# Notebook: reworking a 91-residue minibinder against a Pseudomonadota metal-binding protein

The target is a metal-binding protein from Pseudomonadota, and the sequence used here may be one domain of it. All structures and binding effects below are calculated; nothing has been measured.

Target sequence: MLRLSRRAVLAGAPLLAGAPAAFAAAPALTVYKTASCGCCRGWITTMTRAGYRPQVVVVEDVTPFNNRYGVPFELSSCHLSTIGGYVVVGHTPPTDVARLLRERPKALGLTVPGMPLGSPGMEMPDGRREAYATLLLLPGGKTRVFAQHG

Starting binder sequence: MEEEVLERVERGLADHPEALEEFRRILRELGRPSEVRIDLYPAHLADPDDPLLGIRFVRYPDYYTLHVTFPARYGGDRTFLAQVTLEFPRQ

The two are predicted to dock like this:
């Protein structure tokens, strides 16, 4: 039995078959990070607490993965993840990832560029935070605001 | 701005002459980076075993990356780390 689609080629994303409705046990969240990335660990902890199942792949450098998944350098971060056929860059809130997976827009994925203070894994003990946006990443390096966080 | 980031790396490495020399040597060999990014994060988020200062150079078929970590200030706060990533075309 084979399900070989001949042409599910958009954006090189891993395919997403309509899994059986088994409550979508959250799709595997693959996280590419360097060994020395403590804030990545904080993000991974946040994602685990939110019900995702991170699978960590330690790499020497995240840069080649940005190129592989179409993430422009200026929209990149300290780590990059994939889930459900989407790329998820940086400290993206788990609720935004959940919305992405629910809405399944035609896009490459999401990015929170850089390491904004107060984003998941970047919390300050004194509560200090920066305003930032989660951006929907579109082909050709284009973006739209997906969610605003203040 | 690329030059601002490079100057910030030099200042961040000023008290670490071996690292500063290595950084300068790499820039002399490779020329101007094609891409530069600096990220700042609170030092308390670093793993306990991670170095708070370091230079890591990685070669790829079509480009190089240089990664520099050093203690930095953010908004007057001295408890941050800078992570700078430079990309160089391979000629």
């Amino acid at each position: 039995m084979l399900r070989l689609s001949r042409r599910a080629v958009l954006a090189g994303a891993p395919l997403l078959a309509g899994a059986p409705a088994a409550f979508a046990a959250a799709p595997a969240l693959t996280v590419y990070k360097t060994a020395s990335c403590g804030c990545c660990r904080g993000w991974i902890t946040t994602m685990t607490r939110a019900g995702y199942r991170p699978q960590v792949v330690v790499v020497e450098d995240v840069t080649p993965f940005n190129n592989r998944y179409g993430v422009p350098f200026e929209l990149s971060s300290c780590h990059l993840s994939t889930i459900g056929g989407y790329v998820v860059v940086g400290h993206t809130p788990p609720t935004d990832v959940a919305r992405l997976l629910r809405e399944r827009p035609k896009a490459l994925g999401l990015t929170v560029p850089g390491m904004p203070l107060g984003s998941p894994g970047m919390e300050m003990p004194d509560g200090r935070r920066e305003a930032y946006a989660t951006l929907l990443l579109l082909p050709g390096g284009k973006t739209r605001v997906f969610a605003q966080h203040g | 701005m690329e030059e601002e980031v490079l100057e910030r790396v030099e200042r961040g490495l000023a008290d670490h002459p071996e690292a500063l020399e290595e950084f300068r040597r790499i820039l002399r060999e490779l020329g101007r980076p094609s891409e530069v990014r600096i990220d700042l994060y609170p030092a308390h988020l670093a793993d306990p075993d991670d170095p708070l200062l370091g230079i890591r150079f990685v070669r790829y078929p079509d480009y190089y990356t240089l990664h520099v970590t050093f203690p930095a200030r953010y908004g007057g706060d001295r408890t941050f780390l800078a992570q700078v990533t430079l990309e160089f075309p391979r000629q």

In its modelled pose, the starting binder lays four strands and their connecting loops over a surface built mostly from target loops. From the first strand, binder Glu35 and Arg37 lie against target Phe73, and Arg37 also hydrogen-bonds to target Ser76. Asp39 and Tyr41 sit by target Met115, with Tyr41 reaching Met122, while Pro42 rests on Leu117 and Met124. In the next loop, His44 meets target Pro125, Leu45 meets Met122, and Asp47 forms a salt bridge with Arg41. The middle strands face a more polar patch: binder Tyr60, Thr65 and His67 hydrogen-bond to target Asp61, and Tyr63 to Asn67. On the far side, Tyr74 touches Leu117 and hydrogen-bonds to Glu130, Asp77 pairs with Arg128, and Phe80 covers Leu117 and Met124. Each variant below starts from the best design so far and is compared with it.

1. The first variant is Glu35Arg/Pro42Val. In the starting design, Glu35 lies on target Phe73 and Pro42 on target Leu117 and Met124, both from the first strand. With Glu35Arg/Pro42Val, the association of this binder with the target is predicted to deteriorate, and by a large margin. The starting design is kept. The model does not place either new side chain reliably. Arg could still lie against Phe73 and Val is still nonpolar, so the contacts alone do not explain the size of the loss.

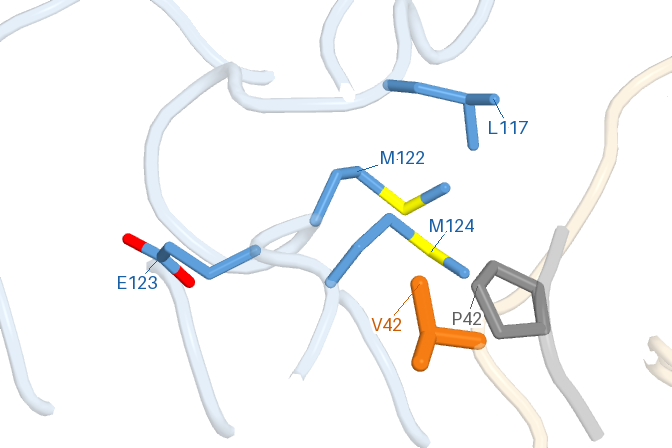
Close-up of Pro42Val, with the old side chain gray, the new one orange and target residues Leu117, Met122, Glu123 and Met124 blue. Only one of the repeated predictions is pictured each time, with dashes for its possible hydrogen bonds; the text follows the consensus of the predictions, so the two can differ.

2. Next comes Arg37Thr/Leu45Thr. Arg37 packs on target Phe73 and hydrogen-bonds to Ser76; Leu45, in the loop after the first strand, covers target Met122. The Arg37Thr/Leu45Thr variant of this binder is predicted to be a much weaker binder than the best design so far, which stays as it was. Neither Thr has a dependable modelled position. Thr is smaller than Arg or Leu, so both sites probably offer less surface to the target, though the pair cannot be separated.

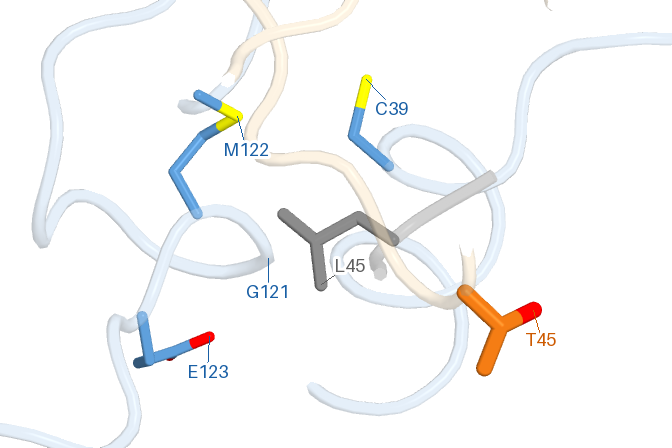
Close-up of Leu45Thr, laid onto the earlier design's pose, with target residues Cys39, Gly121, Met122 and Glu123.

3. Thr65Glu/Asp77Val changes the third strand and a distant loop. Thr65 hydrogen-bonds to target Asp61 and packs on Thr63, while Asp77 forms a salt bridge with target Arg128. It is Thr65Glu/Asp77Val that is being evaluated, and the resulting binder is predicted to be a far looser binder of the target than the best design so far, so neither mutation is carried forward. The poses of both new residues are uncertain. A likely contributor is charge: Glu65 would bring a negative group towards the negative Asp61.

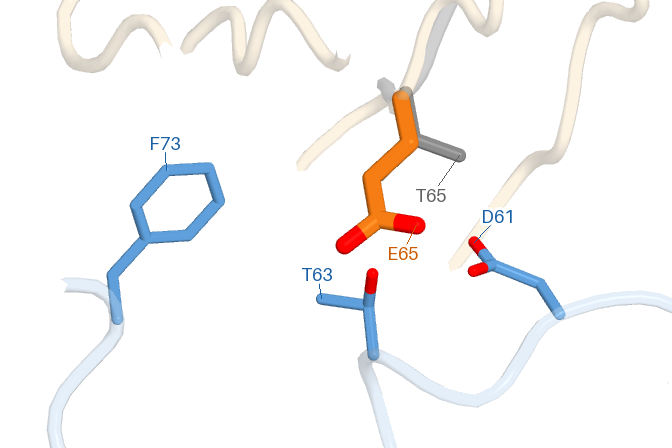
Close-up of Thr65Glu, laid onto the earlier design's pose, with target residues Asp61, Thr63 and Phe73.

4. The mutations are Asp39Asn/Tyr63Asn. Asp39 packs on target Met115 from the first strand; Tyr63, on the third, packs on target Thr63 and hydrogen-bonds to Asn67. With Asp39Asn/Tyr63Asn, the association is expected to deteriorate badly, and the starting design remains the best. No trustworthy contacts are modelled for either Asn. Asn is much smaller than Tyr and not aromatic, so position 63 probably gives up packing surface, but the share owed to position 39 is unknown.

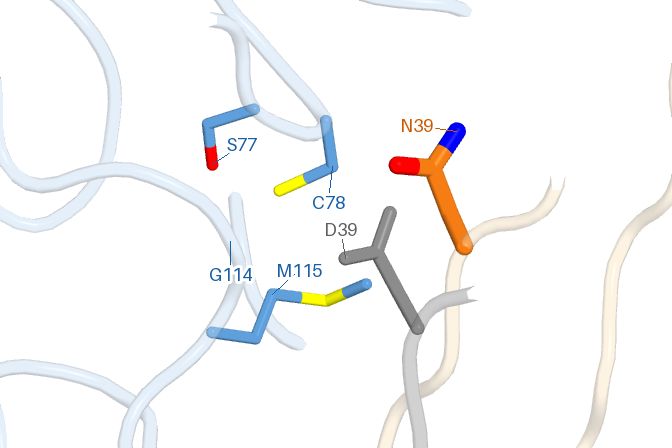
Close-up of Asp39Asn, with target residues Ser77, Cys78, Gly114 and Met115.

5. Asp39Glu/Leu45Phe returns to two positions already seen. Asp39 still rests on target Met115 and Leu45 on target Met122. The Asp39Glu/Leu45Phe variant is predicted to be a weaker binder than the best design so far, a plain loss rather than a drastic one, and it is set aside. The model is unsure where Glu39 and Phe45 go. Glu keeps the charge of Asp, whereas Phe is bulkier than Leu and may fit less well near Met122.

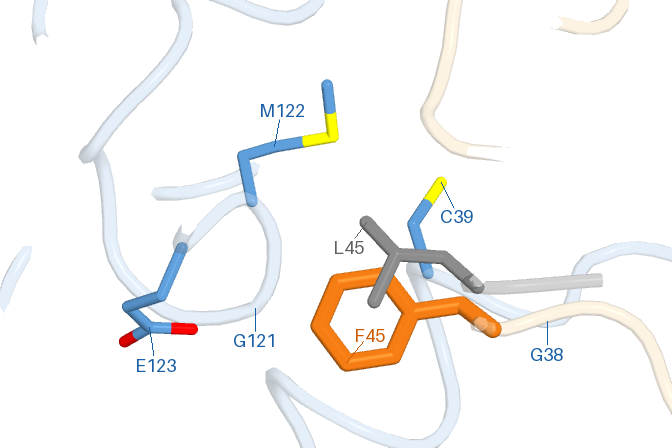
Close-up of Leu45Phe, with target residues Gly38, Cys39, Gly121, Met122 and Glu123.

6. Asp47Phe/Gln83Met replaces a charged loop residue and a polar one on the fourth strand. Asp47 forms a salt bridge with target Arg41; Gln83 makes only marginal contact with target Met115. It is Asp47Phe/Gln83Met that is being evaluated, and the resulting binder is computed to be a far looser binder of the target than the best design so far, which is retained. Neither replacement settles into a clear position. Phe is a large aromatic group where a small side chain used to sit, and that bulk may be hard to accommodate.

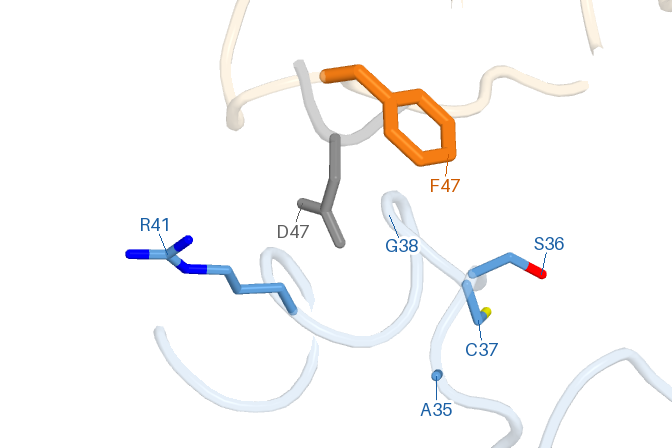
Close-up of Asp47Phe, with target residues Ala35, Ser36, Cys37, Gly38 and Arg41.

7. His44Arg/Tyr74Gly touches two loops. His44 packs on target Pro125, and Tyr74 packs on target Leu117 while hydrogen-bonding to Glu130. With His44Arg/Tyr74Gly, the association is predicted to deteriorate by a large margin, and the starting design carries on. The modelled placement of both residues is unreliable. Gly has no side chain with which to replace the contacts of Tyr74, a probable part of the loss; what Arg44 does by itself remains open.

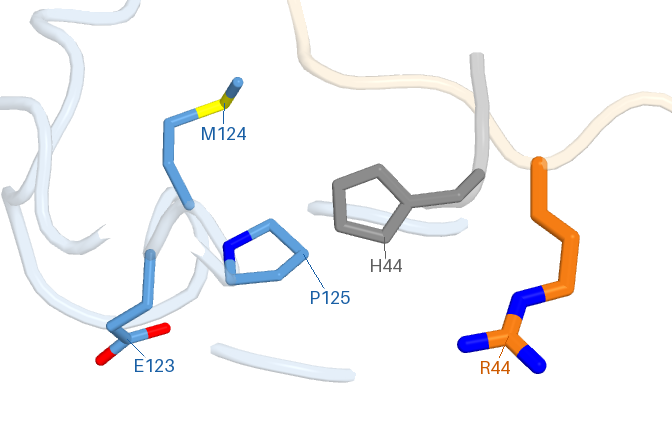
Close-up of His44Arg, laid onto the earlier design's pose, with target residues Glu123, Met124 and Pro125.

8. Asp77Glu/Phe80Trp consists of two fairly conservative mutations. Asp77 pairs with target Arg128, and Phe80, on the fourth strand, packs on target Leu117 and Met124. The Asp77Glu/Phe80Trp variant is modelled as a weaker binder than the best design so far, by a plain margin, and is not kept. Neither new side chain can be located with confidence. Glu retains the negative charge and Trp remains aromatic, so the larger size of the new side chains is the likelier problem.

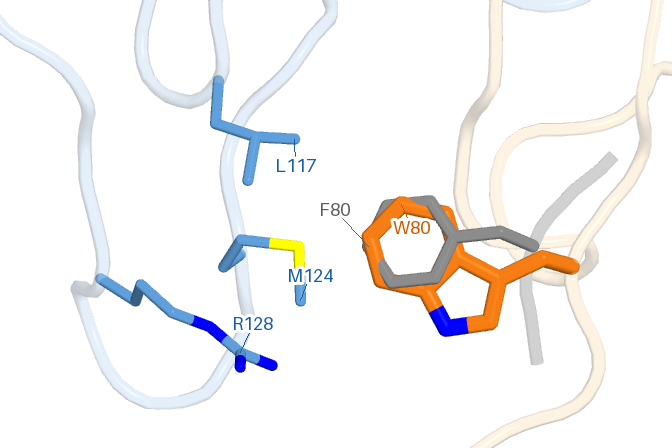
Close-up of Phe80Trp, with target residues Leu117, Met124 and Arg128.

9. Glu35Lys/Arg37Lys puts two Lys residues on the first strand. Before the change, Glu35 and Arg37 both lie on target Phe73, and Arg37 hydrogen-bonds to target Ser76. It is Glu35Lys/Arg37Lys that is being evaluated, and the resulting binder is predicted to be a tighter binder of the target than the best design so far. Both mutations are carried forward. Each Lys still packs on Phe73, but the hydrogen bond to Ser76 is absent, so the listed contacts do not account for the gain.

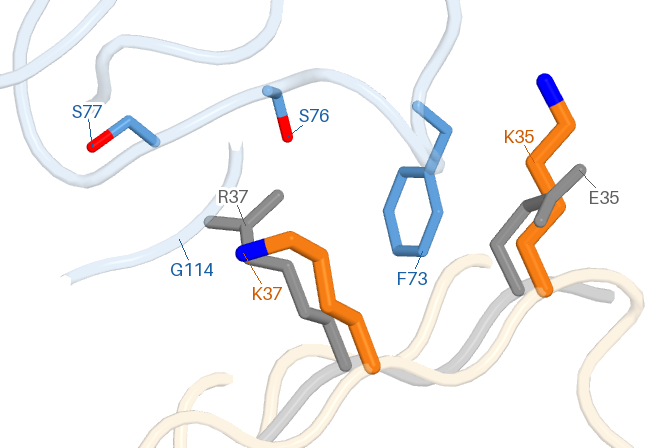
Close-up of Arg37Lys and Glu35Lys, with target residues Phe73, Ser76, Ser77 and Gly114.

10. On that background comes Asp39Leu/Asp47Leu. Asp39 packs on target Met115, and Asp47 forms its salt bridge with target Arg41. With Asp39Leu/Asp47Leu, the association is predicted to improve, and this becomes the best design so far. Leu39 now packs on target Ser77, Cys78, Gly114 and Met115, while Leu47 packs on Arg41. Lys37 regains a hydrogen bond to Ser76, but Asp50 loses one to Ser36 and Asp77 loses its salt bridge with Arg128. The wider nonpolar contact at Leu39 probably helps, though Leu47 arrived with it.

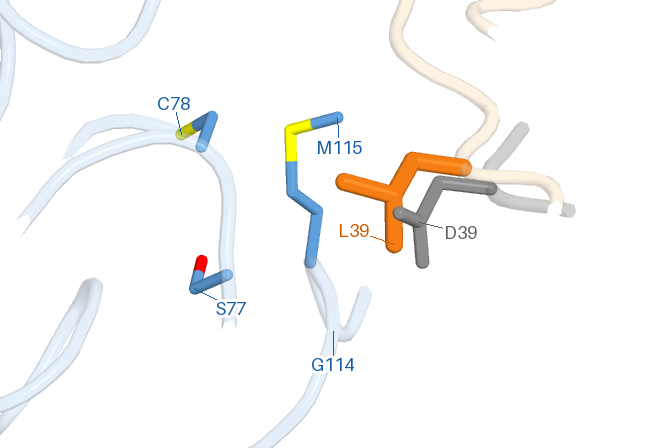
Close-up of Asp39Leu, with target residues Ser77, Cys78, Gly114 and Met115.

11. Pro42Phe/Leu45Phe places two aromatic residues close together. In the current design, Pro42 packs on target Leu117, Met122 and Met124, and Leu45 on target Cys39 and Met122. The Pro42Phe/Leu45Phe variant is predicted to be a much weaker binder than the best design so far, which is unchanged. The model gives no firm position for either Phe. Both are larger than what they replace, and crowding is a reasonable inference.

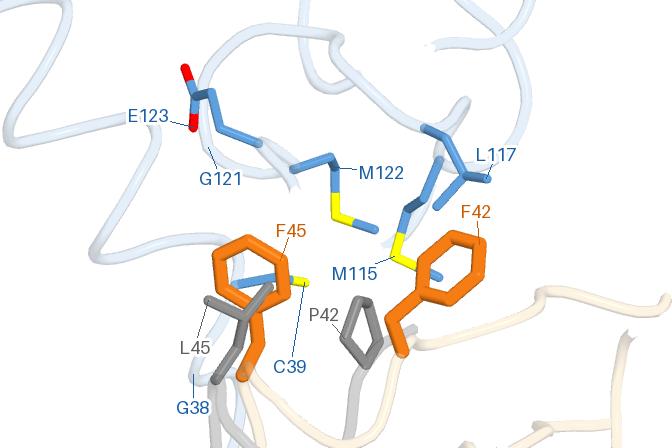
Close-up of Pro42Phe and Leu45Phe, with target residues Gly38, Cys39, Met115, Leu117, Gly121, Met122 and Glu123.

12. Tyr41His/Glu87Val changes the first and fourth strands. Tyr41 packs on target Cys39, Met115 and Met122; Glu87 only grazes target Thr63 and Phe73. It is Tyr41His/Glu87Val that is being evaluated, and the resulting binder is computed to be a tighter binder of the target than the best design so far. Both mutations are kept. The His41 side chain hydrogen-bonds to the backbone of Cys39 and still packs on Cys39 and Met115, while Val87 packs on Phe73. Leu45 loses Met122. Nonpolar Val probably suits Phe73 better than charged Glu did, but the credit cannot be divided.

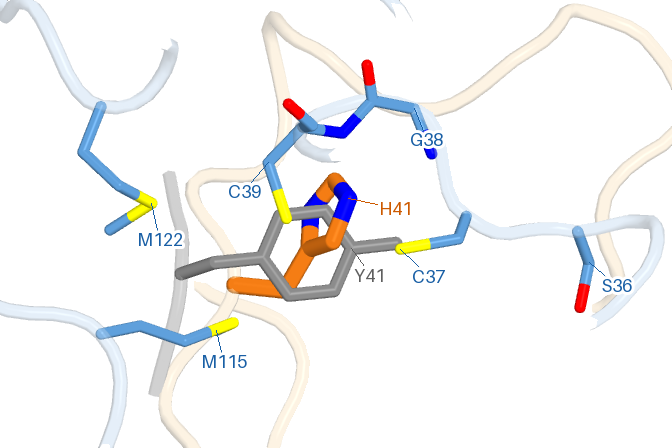
Close-up of Tyr41His, with target residues Ser36, Cys37, Gly38, Cys39, Met115 and Met122.

13. His41Val/His67Lys tests the newly gained His41 together with a third-strand residue. His41 has the contacts just described, and His67 hydrogen-bonds to and packs on target Asp61. With His41Val/His67Lys, the association is expected to deteriorate severely, and both His residues stay. Val41 touches only Met115, while Lys67 forms a salt bridge with Asp61. His44 gains a hydrogen bond to the backbone of Glu123 and Leu45 regains Met122, but Leu39 loses Ser77, Val58 loses Glu60 and Thr65 loses Thr63. Nonpolar Val cannot replace the side-chain hydrogen bond of His41, a likely part of the cost.

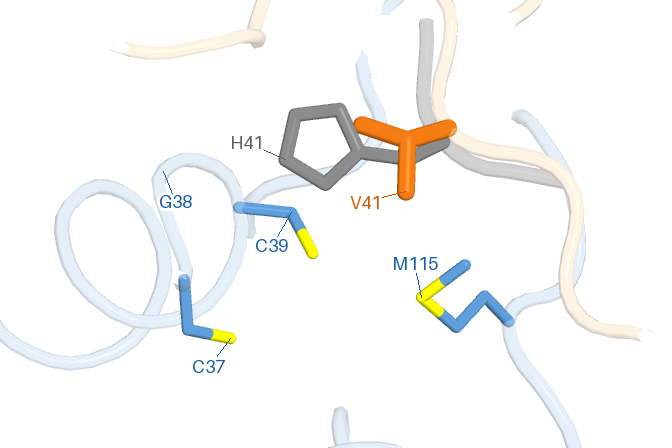
Close-up of His41Val, with target residues Cys37, Gly38, Cys39 and Met115.

14. Val36Ser/Lys37Phe alters neighbors on the first strand. Val36 makes only slight contact with target Phe73; Lys37 packs on Phe73 and hydrogen-bonds to Ser76 and to the backbone of Ser77. The Val36Ser/Lys37Phe variant is predicted to be a far weaker binder than the best design so far, so Val36 and Lys37 remain. Neither substitute has a credible modelled pose. The side chain of Phe cannot form the hydrogen bonds that Lys37 made, which may explain part of the drop.

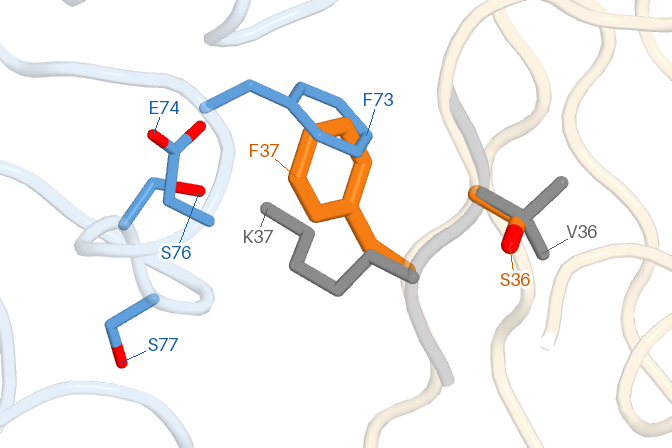
Close-up of Lys37Phe and Val36Ser, laid onto the earlier design's pose, with target residues Phe73, Glu74, Ser76 and Ser77.

15. Lys37Glu/Val87Ala addresses two residues that share target Phe73. Lys37 also holds its hydrogen bonds to Ser76 and the Ser77 backbone, and Val87 packs on Phe73 alone. It is Lys37Glu/Val87Ala that is being evaluated, and the resulting binder is predicted to be a far looser binder of the target than the best design so far, which stands. The positions of Glu37 and Ala87 are both poorly defined. Glu reverses the charge of Lys and Ala is smaller than Val, so either change could contribute.

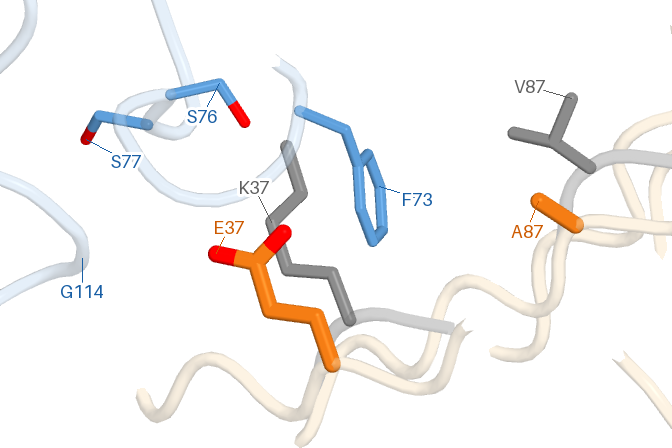
Close-up of Lys37Glu and Val87Ala, with target residues Phe73, Ser76, Ser77 and Gly114.

16. Leu39Ile/Tyr63His pairs a subtle mutation with a larger one. Leu39 packs on target Ser77, Cys78, Gly114 and Met115; Tyr63 packs on target Thr63 and hydrogen-bonds to Asn67. With Leu39Ile/Tyr63His, the association is predicted to deteriorate by a large margin, and neither mutation is accepted. Ile39 keeps Ser77 and Met115 but loses Cys78 and Gly114. His63 just grazes Thr63 and no longer bonds to Asn67, while His44 gains a hydrogen bond to the Glu123 backbone. The smaller His probably fills the Tyr63 site less well.

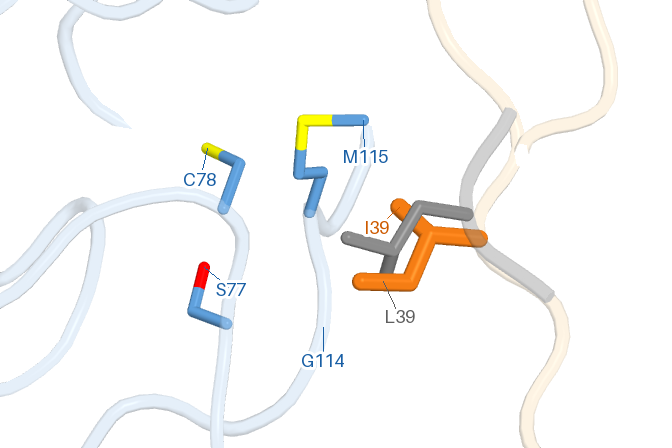
Close-up of Leu39Ile, with target residues Ser77, Cys78, Gly114 and Met115.

The overall best is therefore the design from paragraph 12, carrying Glu35Lys, Arg37Lys, Asp39Leu, Asp47Leu, Tyr41His and Glu87Val. It is predicted to bind far better than the starting design, through a confidently modelled interface.

Final binder sequence: MEEEVLERVERGLADHPEALEEFRRILRELGRPSKVKILLHPAHLALPDDPLLGIRFVRYPDYYTLHVTFPARYGGDRTFLAQVTLVFPRQ

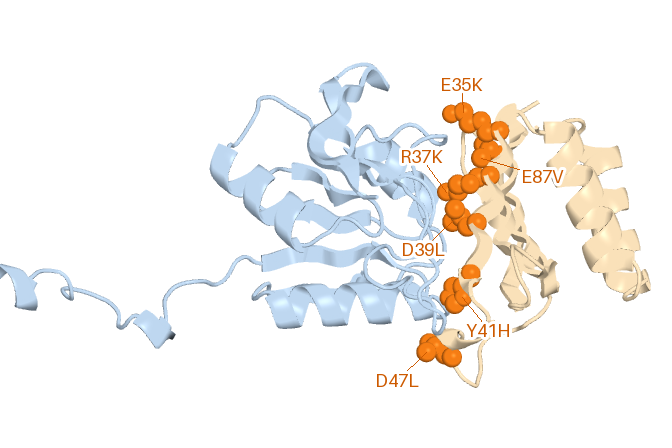
The whole final complex, with the target pale blue, the binder pale orange and the side chains that differ from the start as orange spheres.

What this target wants from a binder, as far as the predictions show, is a first strand that changes character along its length. Near target Phe73 and Ser76, they favor Lys at binder positions 35 and 37; Thr, Phe and Glu at 37 all appear in losing pairs. At 39, beside Met115 and Cys78, they favor Leu, with Asn, Glu and Ile each in a losing pair. At 41, they favor His, which combines packing with a hydrogen bond to the Cys39 backbone.

Around target Met122 and Met124, compact nonpolar residues are favored: Pro at 42 and Leu at 45. Phe at 45 loses in both pairs that contain it. Leu at 47 belongs to a winning pair, even though it gives up a salt bridge, while Phe there belongs to a losing one.

The polar patch around target Asp61 and Asn67 favors residues that can hydrogen-bond: Thr65, His67 and Tyr63, the last also needing its aromatic bulk. An acidic side chain facing Asp61 is best avoided. At the edges, the predictions favor keeping Tyr74 and Phe80 over Leu117, and a nonpolar Val87 against Phe73.

Because every variant carried two mutations, these preferences are supported by patterns, not by isolated tests. Arg56 and Tyr60 also hold predicted contacts, with target Glu60 and Asp61, but were never varied, so their importance remains open.